Mutating a nanobody against a DUF2703 protein

The target is a DUF2703 domain-containing protein from Chloroflexota.

Target sequence: MDIVVYMSPSCDHTDEILQLMEECLAECGVTTGYQTVETRDFEDAKEKKSLGCPTIRTNGVDIEYGPQEPEEYTSGCRYYNTLDGWKPMPPKNLIIGGIKRAQEKL

Starting nanobody, numbered sequentially along the chain: QVQLVESGGGLVQPGGSLRLSCAASGFTFSDYTMNWYRQVPGQGLEWVTSILVGGTPLYADSVKGRFTVSRDNPKSTVSLQMNSLKPEDTGVYYCMALERGTIGPPHWGQGTQVTVSS

Here is the predicted structure of the unmutated complex.
Amino acid sequence: MDIVVYMSPSCDHTDEILQLMEECLAECGVTTGYQTVETRDFEDAKEKKSLGCPTIRTNGVDIEYGPQEPEEYTSGCRYYNTLDGWKPMPPKNLIIGGIKRAQEKL
Amino acid sequence: QVQLVESGGGLVQPGGSLRLSCAASGFTFSDYTMNWYRQVPGQGLEWVTSILVGGTPLYADSVKGRFTVSRDNPKSTVSLQMNSLKPEDTGVYYCMALERGTIGPPHWGQGTQVTVSS
């Protein structure tokens, strides 16, 4: 199972993203961890195919868009539509869903 | 070389308490999520609790309200206070360390036996 979190220095909530990831990993029983990848600017984000900070992929599949993700790459903040409005962090159930789908392929 | 050494296990009556400790060395302790797992006889390995890099504790539903996990980064130790112990808490308790933001093998201790019996 491969979990990658793309993050940018332009986003000021990096510790919150990592804490949320670690909560989700623990609750899903993941013992292999996750990798972080920095996207420093637009060109770096385009090369690495980041959809903004944070972008989270499990086995290469974006947790929100799945296999049909857009090709609109950026190093800026990525907003997620949640029950409480647009937030610069994914809701926990999206992350857990992505992890669980990846665990089923193991 | 990485080492995790658990201690504090033993035999206790139902309703009793134990305090487990895990002493860590060979890595930057403050960069790791620390975890407790248990091997229950006749069952697989079960997650019990975690304490995150920032100090936030997480608990399995079966132990919420009875167990308290804490970490002491200067001493490179994690502790598990287990209260109101039940026979179903019997097992070998393992400390496990997982580095934040890196894919790599977890580090496991050798375990400490907890037996809850009349």

All structures and outcomes here come from computational prediction, not measurement, and real binding may differ.

What happens with histidine in place of Pro106, in the binder's CDR3 loop? Result: predicted affinity decreases sharply. The proline packs against the target's Thr31, but with histidine the model cannot place the binder reliably. A larger, polar ring may fit poorly here. The starting design remains the incumbent, the best so far.

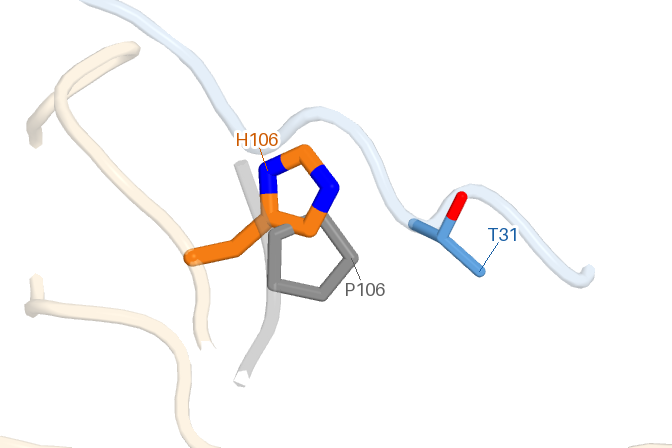
Histidine in place of Pro106 near target Thr31, with the old side chain gray, the new one orange and target residues blue. These views use one predicted model apiece and draw its polar contacts as dashes; the text goes by what most predictions agree on, which may be fewer bonds.

How about serine in place of Leu98, also in CDR3? Result: the variant is a far poorer predicted binder. Leucine rests on the target's Thr31 and Gly33, while serine yields no trustworthy complex. A small polar side chain probably cannot cover this patch of loop.

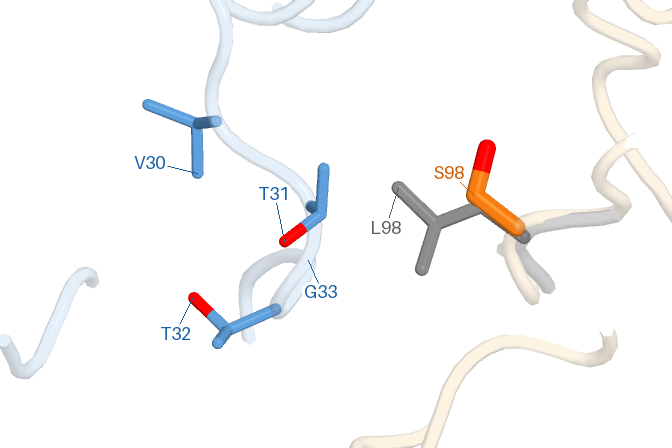
Serine in place of Leu98, overlaid on the earlier pose beside target residues Val30 to Gly33.

What do lysine in place of Arg100 and leucine in place of Ile103 do together? Result: the pair comes out far behind in the prediction. The binder's Arg100 forms salt bridges with Asp15 and Glu22 on a target helix and lies against Leu18, while its Ile103 touches the target's Tyr34 and Gln35. The variant has no dependable binding position. Lysine keeps the charge but may not bridge the acids as arginine's broad tip does, though the leucine could also be responsible.

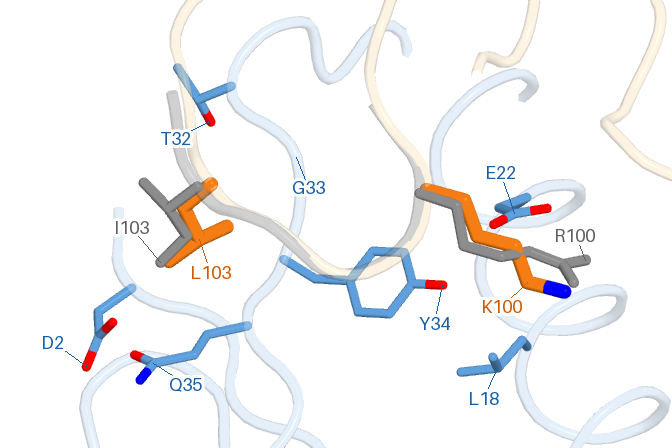
Lysine in place of Arg100 and leucine in place of Ile103, overlaid on the earlier pose near target Leu18, Glu22, Tyr34 and Gln35.

And asparagine in place of Thr102, with tryptophan in place of Ile103? Result: the combination is computed to be unfavorable. The backbone hydrogen bond to the target's Tyr34 passes from binder position 102 to the tryptophan, which also lies against target Gly33 and Tyr34. The binder's Tyr37 and Trp108 now reach target Thr31, but its Leu98 loses that contact, Arg100 loses its salt bridge to Asp15, and Gly101 its backbone bond to Thr36. The loop seems to shift at a net cost, which cannot be assigned to either mutation alone.

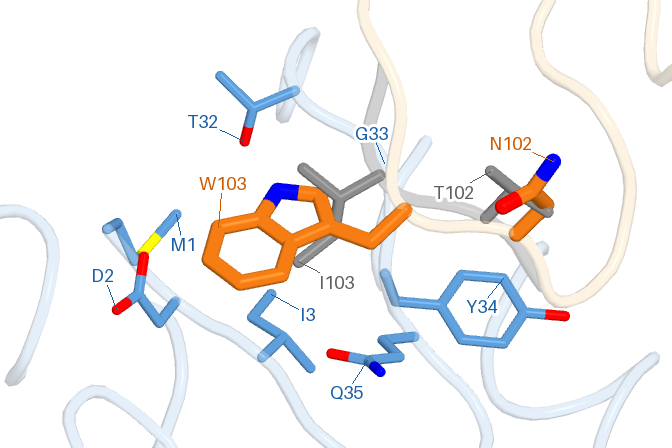
Tryptophan in place of Ile103 and asparagine in place of Thr102, near target residues Thr32 to Gln35.

What about tyrosine in place of Val53, in CDR2, plus asparagine in place of Gly104, in CDR3? Result: there is a large decrease in predicted affinity. Val53 only grazes the target's Glu22, and Gly104 bonds backbone to backbone with the target's Thr32. With the mutations, the model settles on no convincing arrangement. Either added bulk beside the helix or lost glycine flexibility could explain this.

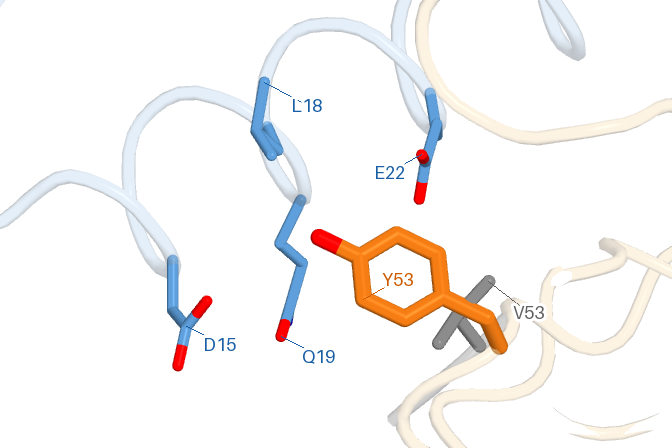
Tyrosine in place of Val53, overlaid on the earlier pose near target Asp15, Leu18, Gln19 and Glu22.

How does glycine in place of Ile103 fare? Result: predicted affinity increases greatly. Isoleucine's packing against the target's Tyr34 and Gln35 gives way to a backbone hydrogen bond with Tyr34. In the binder's framework, Trp47 gains contact with target Glu27 and Trp108 with target Thr31. Removing the branched side chain probably lets the backbones lie closer together. This variant becomes the incumbent.

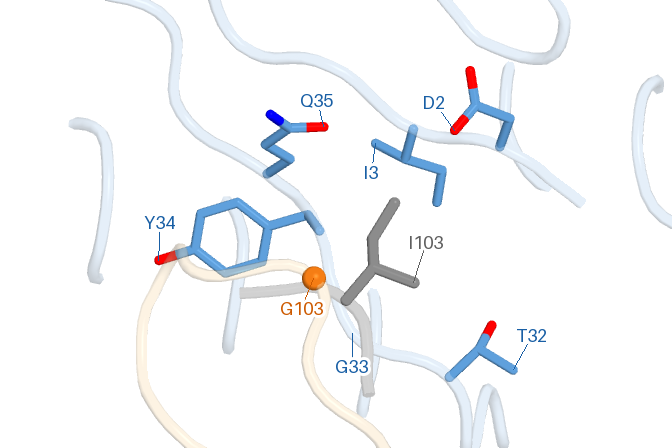
Glycine in place of Ile103, near target residues Thr32 to Gln35.

What is the effect of aspartate in place of both Thr56, in CDR2, and Gly104? Result: the variant comes out behind in the prediction. Asp56 keeps the threonine's hydrogen bond to the target's Gln19. Gly104 has no stable contact in the incumbent, and Asp104 merely brushes target Thr32, while the binder's Trp47 loses target Glu27. Extra negative charge may suit this acidic target poorly, but the two mutations cannot be separated.

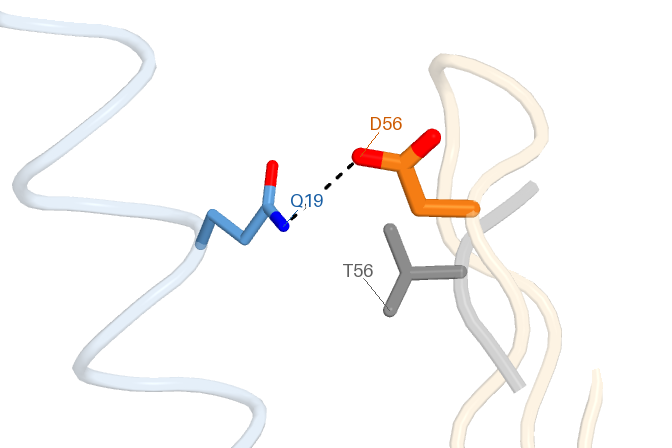
Aspartate in place of Thr56, beside target Gln19.

How do isoleucine in place of Gly103 and glutamate in place of Pro106 perform? Result: the pair is computed to be strongly unfavorable. The incumbent bonds to the target's Tyr34 through Gly103 and touches its Thr31 through Pro106, whereas the variant cannot be docked with confidence. Isoleucine undoes the earlier gain, but the starting design docks with that residue, so the glutamate probably does further harm.

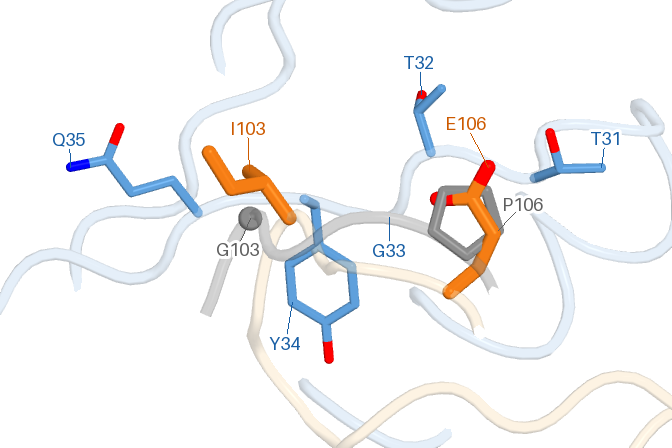
Isoleucine in place of Gly103 and glutamate in place of Pro106, along target residues Thr31 to Gln35.

What comes of valine in place of Thr102 and alanine in place of Gly103? Result: this is a better predicted binder. Both positions keep their backbone bonds to the target's Tyr34, and alanine adds packing against Tyr34 and Gln35. The binder's Gly101 gains a hydrogen bond to Tyr34 and its Gly104 regains the one to Thr32, although Trp47 and Trp108 give up their recent gains. Valine favors an extended backbone and alanine adds little bulk, so either may help. Both are carried forward in the new incumbent.

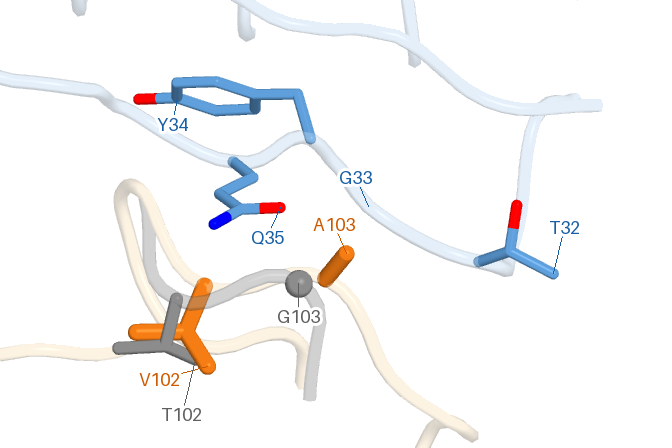
Alanine in place of Gly103 and valine in place of Thr102, beside target residues Thr32 to Gln35.

How does arginine do in place of Leu52, in CDR2? Result: predicted affinity decreases steeply. Leucine nestles against Gln19, Glu22 and Glu23 on the target helix, and arginine leaves the placement uncertain. Despite the nearby acids, the site appears to need a compact nonpolar shape more than an opposite charge.

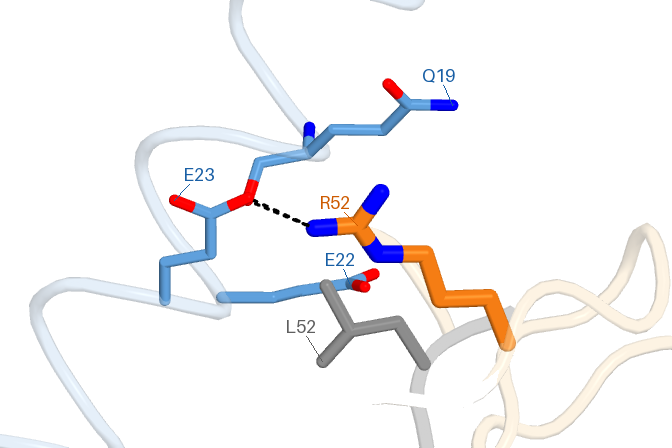
Arginine in place of Leu52, near target Gln19, Glu22 and Glu23.

What about glycine in place of Pro106? Result: the variant comes out ahead in the prediction. Packing against the target's Thr31 becomes a backbone hydrogen bond to it. Proline has no amide hydrogen to donate, whereas glycine offers one without the bulk of histidine or glutamate, which may explain the gain. The binder's Tyr37, Trp47 and Leu98 pick up target Thr31, Glu27 and Thr32, respectively. Meanwhile its Gly101 and Ala103 lose their added contacts with Tyr34, and Gly104 its bond to Thr32. The glycine joins the incumbent.

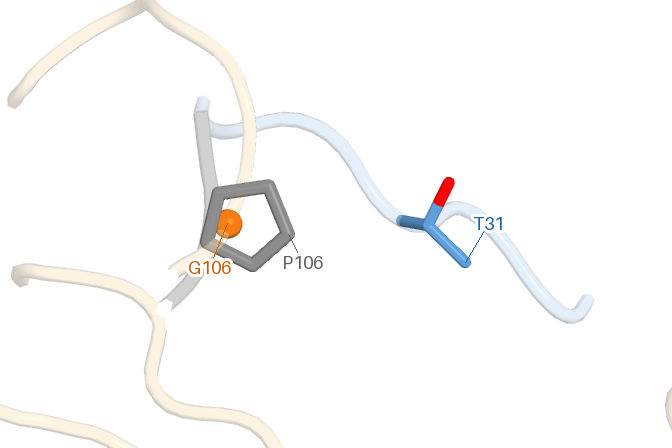
Glycine in place of Pro106, beside target Thr31.

What happens with tyrosine in place of Arg100? Result: the mutation is computed to be highly unfavorable. No reliable complex emerges. Tyrosine might pack against the target's Leu18 as arginine does, but it cannot form the salt bridges to Asp15 and Glu22, and these probably help anchor the loop.

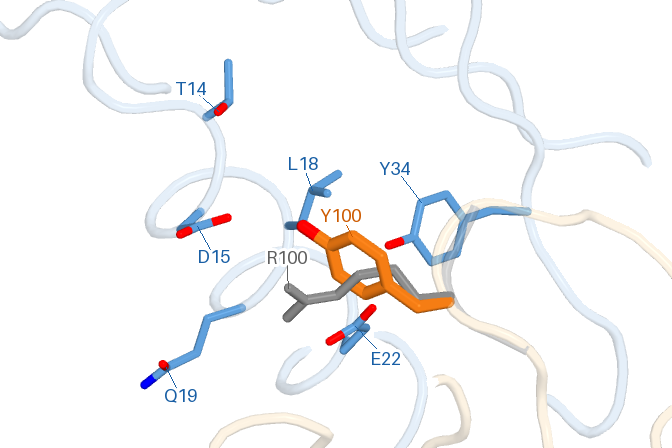
Tyrosine in place of Arg100, overlaid on the earlier pose near target Asp15, Leu18 and Glu22.

And phenylalanine in place of Leu58, in CDR2? Result: predicted affinity decreases. Either side chain rests against the target's Glu23, so the ring brings no new partner. The contacts do not explain the loss.

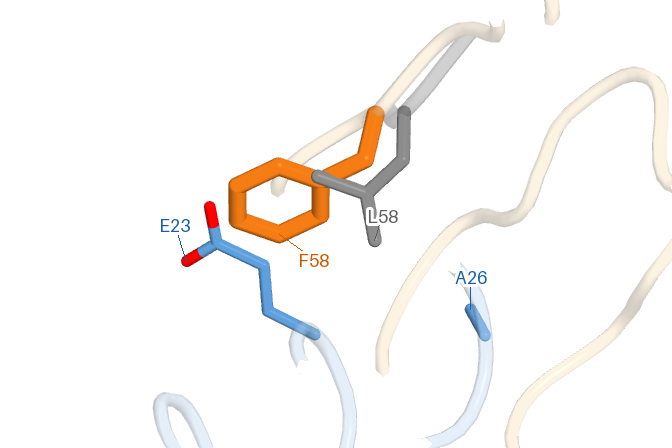
Phenylalanine in place of Leu58, near target Glu23 and Ala26.

What do isoleucine in place of Leu52 and glutamate in place of Leu98 do? Result: together they make a much poorer predicted binder. Leu52 lies on the target helix and Leu98 on the target's Thr31 and Thr32; without them, the model finds no credible fit. A charge at this nonpolar contact is a plausible cause, given serine's showing at position 98, but isoleucine's different branching may also matter.

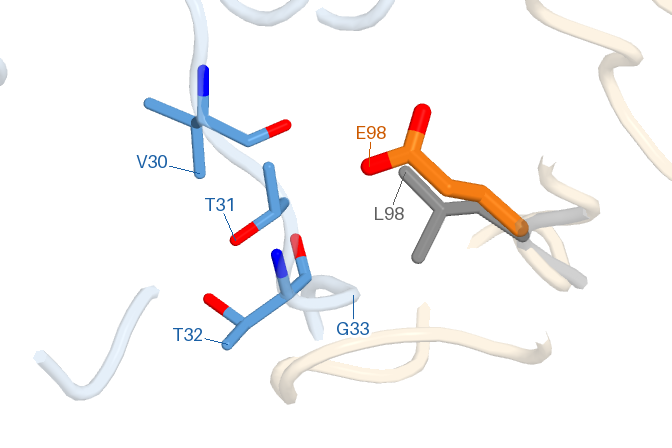
Glutamate in place of Leu98, overlaid on the earlier pose beside target residues Val30 to Gly33.

How does isoleucine fare in place of Val102? Result: predicted affinity is essentially unchanged. The backbone bond to the target's Tyr34 persists. The binder's Gly101 gains hydrogen bonds to Tyr34 and Gln35, and Ala103 to Gln35, without evident benefit. Position 102 seems to act mainly through its backbone, and valine stays.

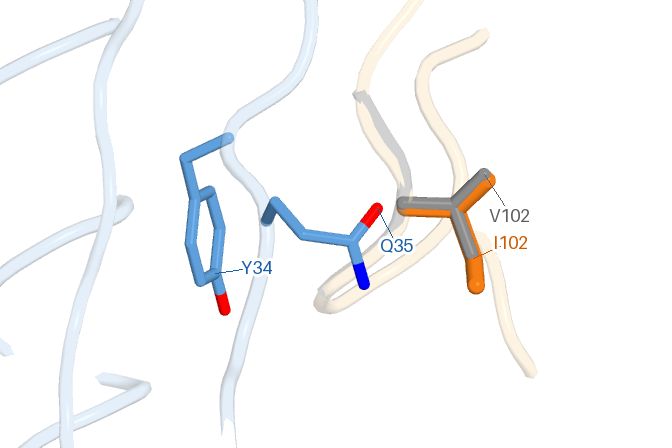
Isoleucine in place of Val102, near target Tyr34 and Gln35.

What about phenylalanine in place of Leu98? Result: the variant falls far behind in the prediction. The ring lies against the target's Gly33 instead of Thr31 and Thr32. Being hydrophobic is apparently not enough, and leucine's size and shape seem to matter too.

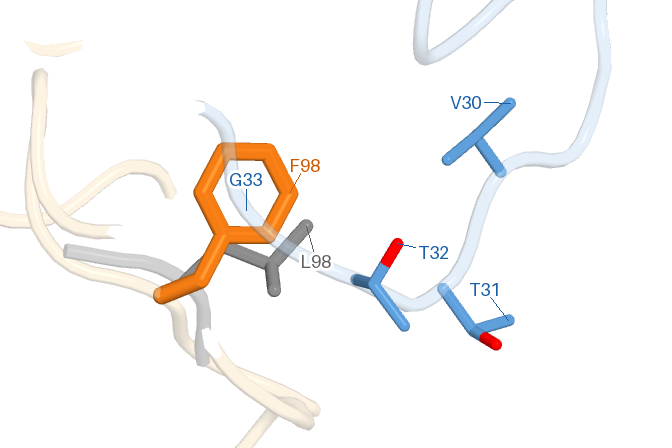
Phenylalanine in place of Leu98, beside target residues Val30 to Gly33.

What is the effect of leucine in place of Pro105, in CDR3? Result: the variant comes out about level in the prediction. Both residues only skim the target's Thr31 and Thr32, which suggests this side chain contributes little. The incumbent keeps its proline.

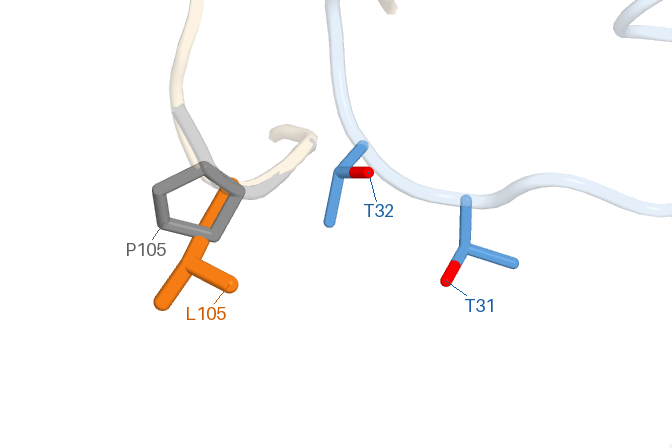
Leucine in place of Pro105, near target Thr31 and Thr32.

The best design overall carries valine in place of Thr102, alanine in place of Ile103 and glycine in place of Pro106. It is a far better predicted binder than the start, with a confidently modelled interface.

Final sequence: QVQLVESGGGLVQPGGSLRLSCAASGFTFSDYTMNWYRQVPGQGLEWVTSILVGGTPLYADSVKGRFTVSRDNPKSTVSLQMNSLKPEDTGVYYCMALERGVAGPGHWGQGTQVTVSS

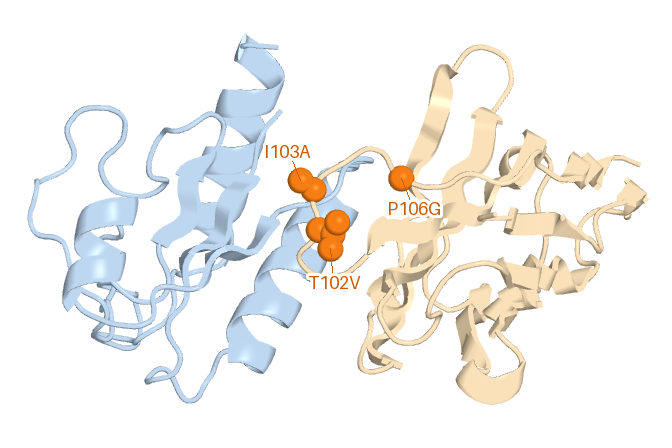
The final complex, with the target pale blue, the binder pale orange and side chains that differ from the start as orange spheres.

Against this target, the predictions favor a CDR3 that pairs backbone to backbone with target residues Thr31 to Thr36, through binder positions 101 to 104 and 106. They favor valine or isoleucine at 102, a small residue at 103 and glycine at 106. Glycine also seems the safer choice at 104, though it is only replaced alongside other mutations.

The predictions also favor keeping the binder's Arg100 between target Asp15 and Glu22, its Leu52 and Leu58 against the helix, and its Leu98 on the loop. Binder residues Tyr37, Met96 and Trp108 surround target Thr31, and Trp47 covers target Ala26 and Glu27. The changes to avoid, as modelled, are bulk at 103 or 106, loss of arginine at 100, and polar, charged or aromatic replacements like those tried for the leucines.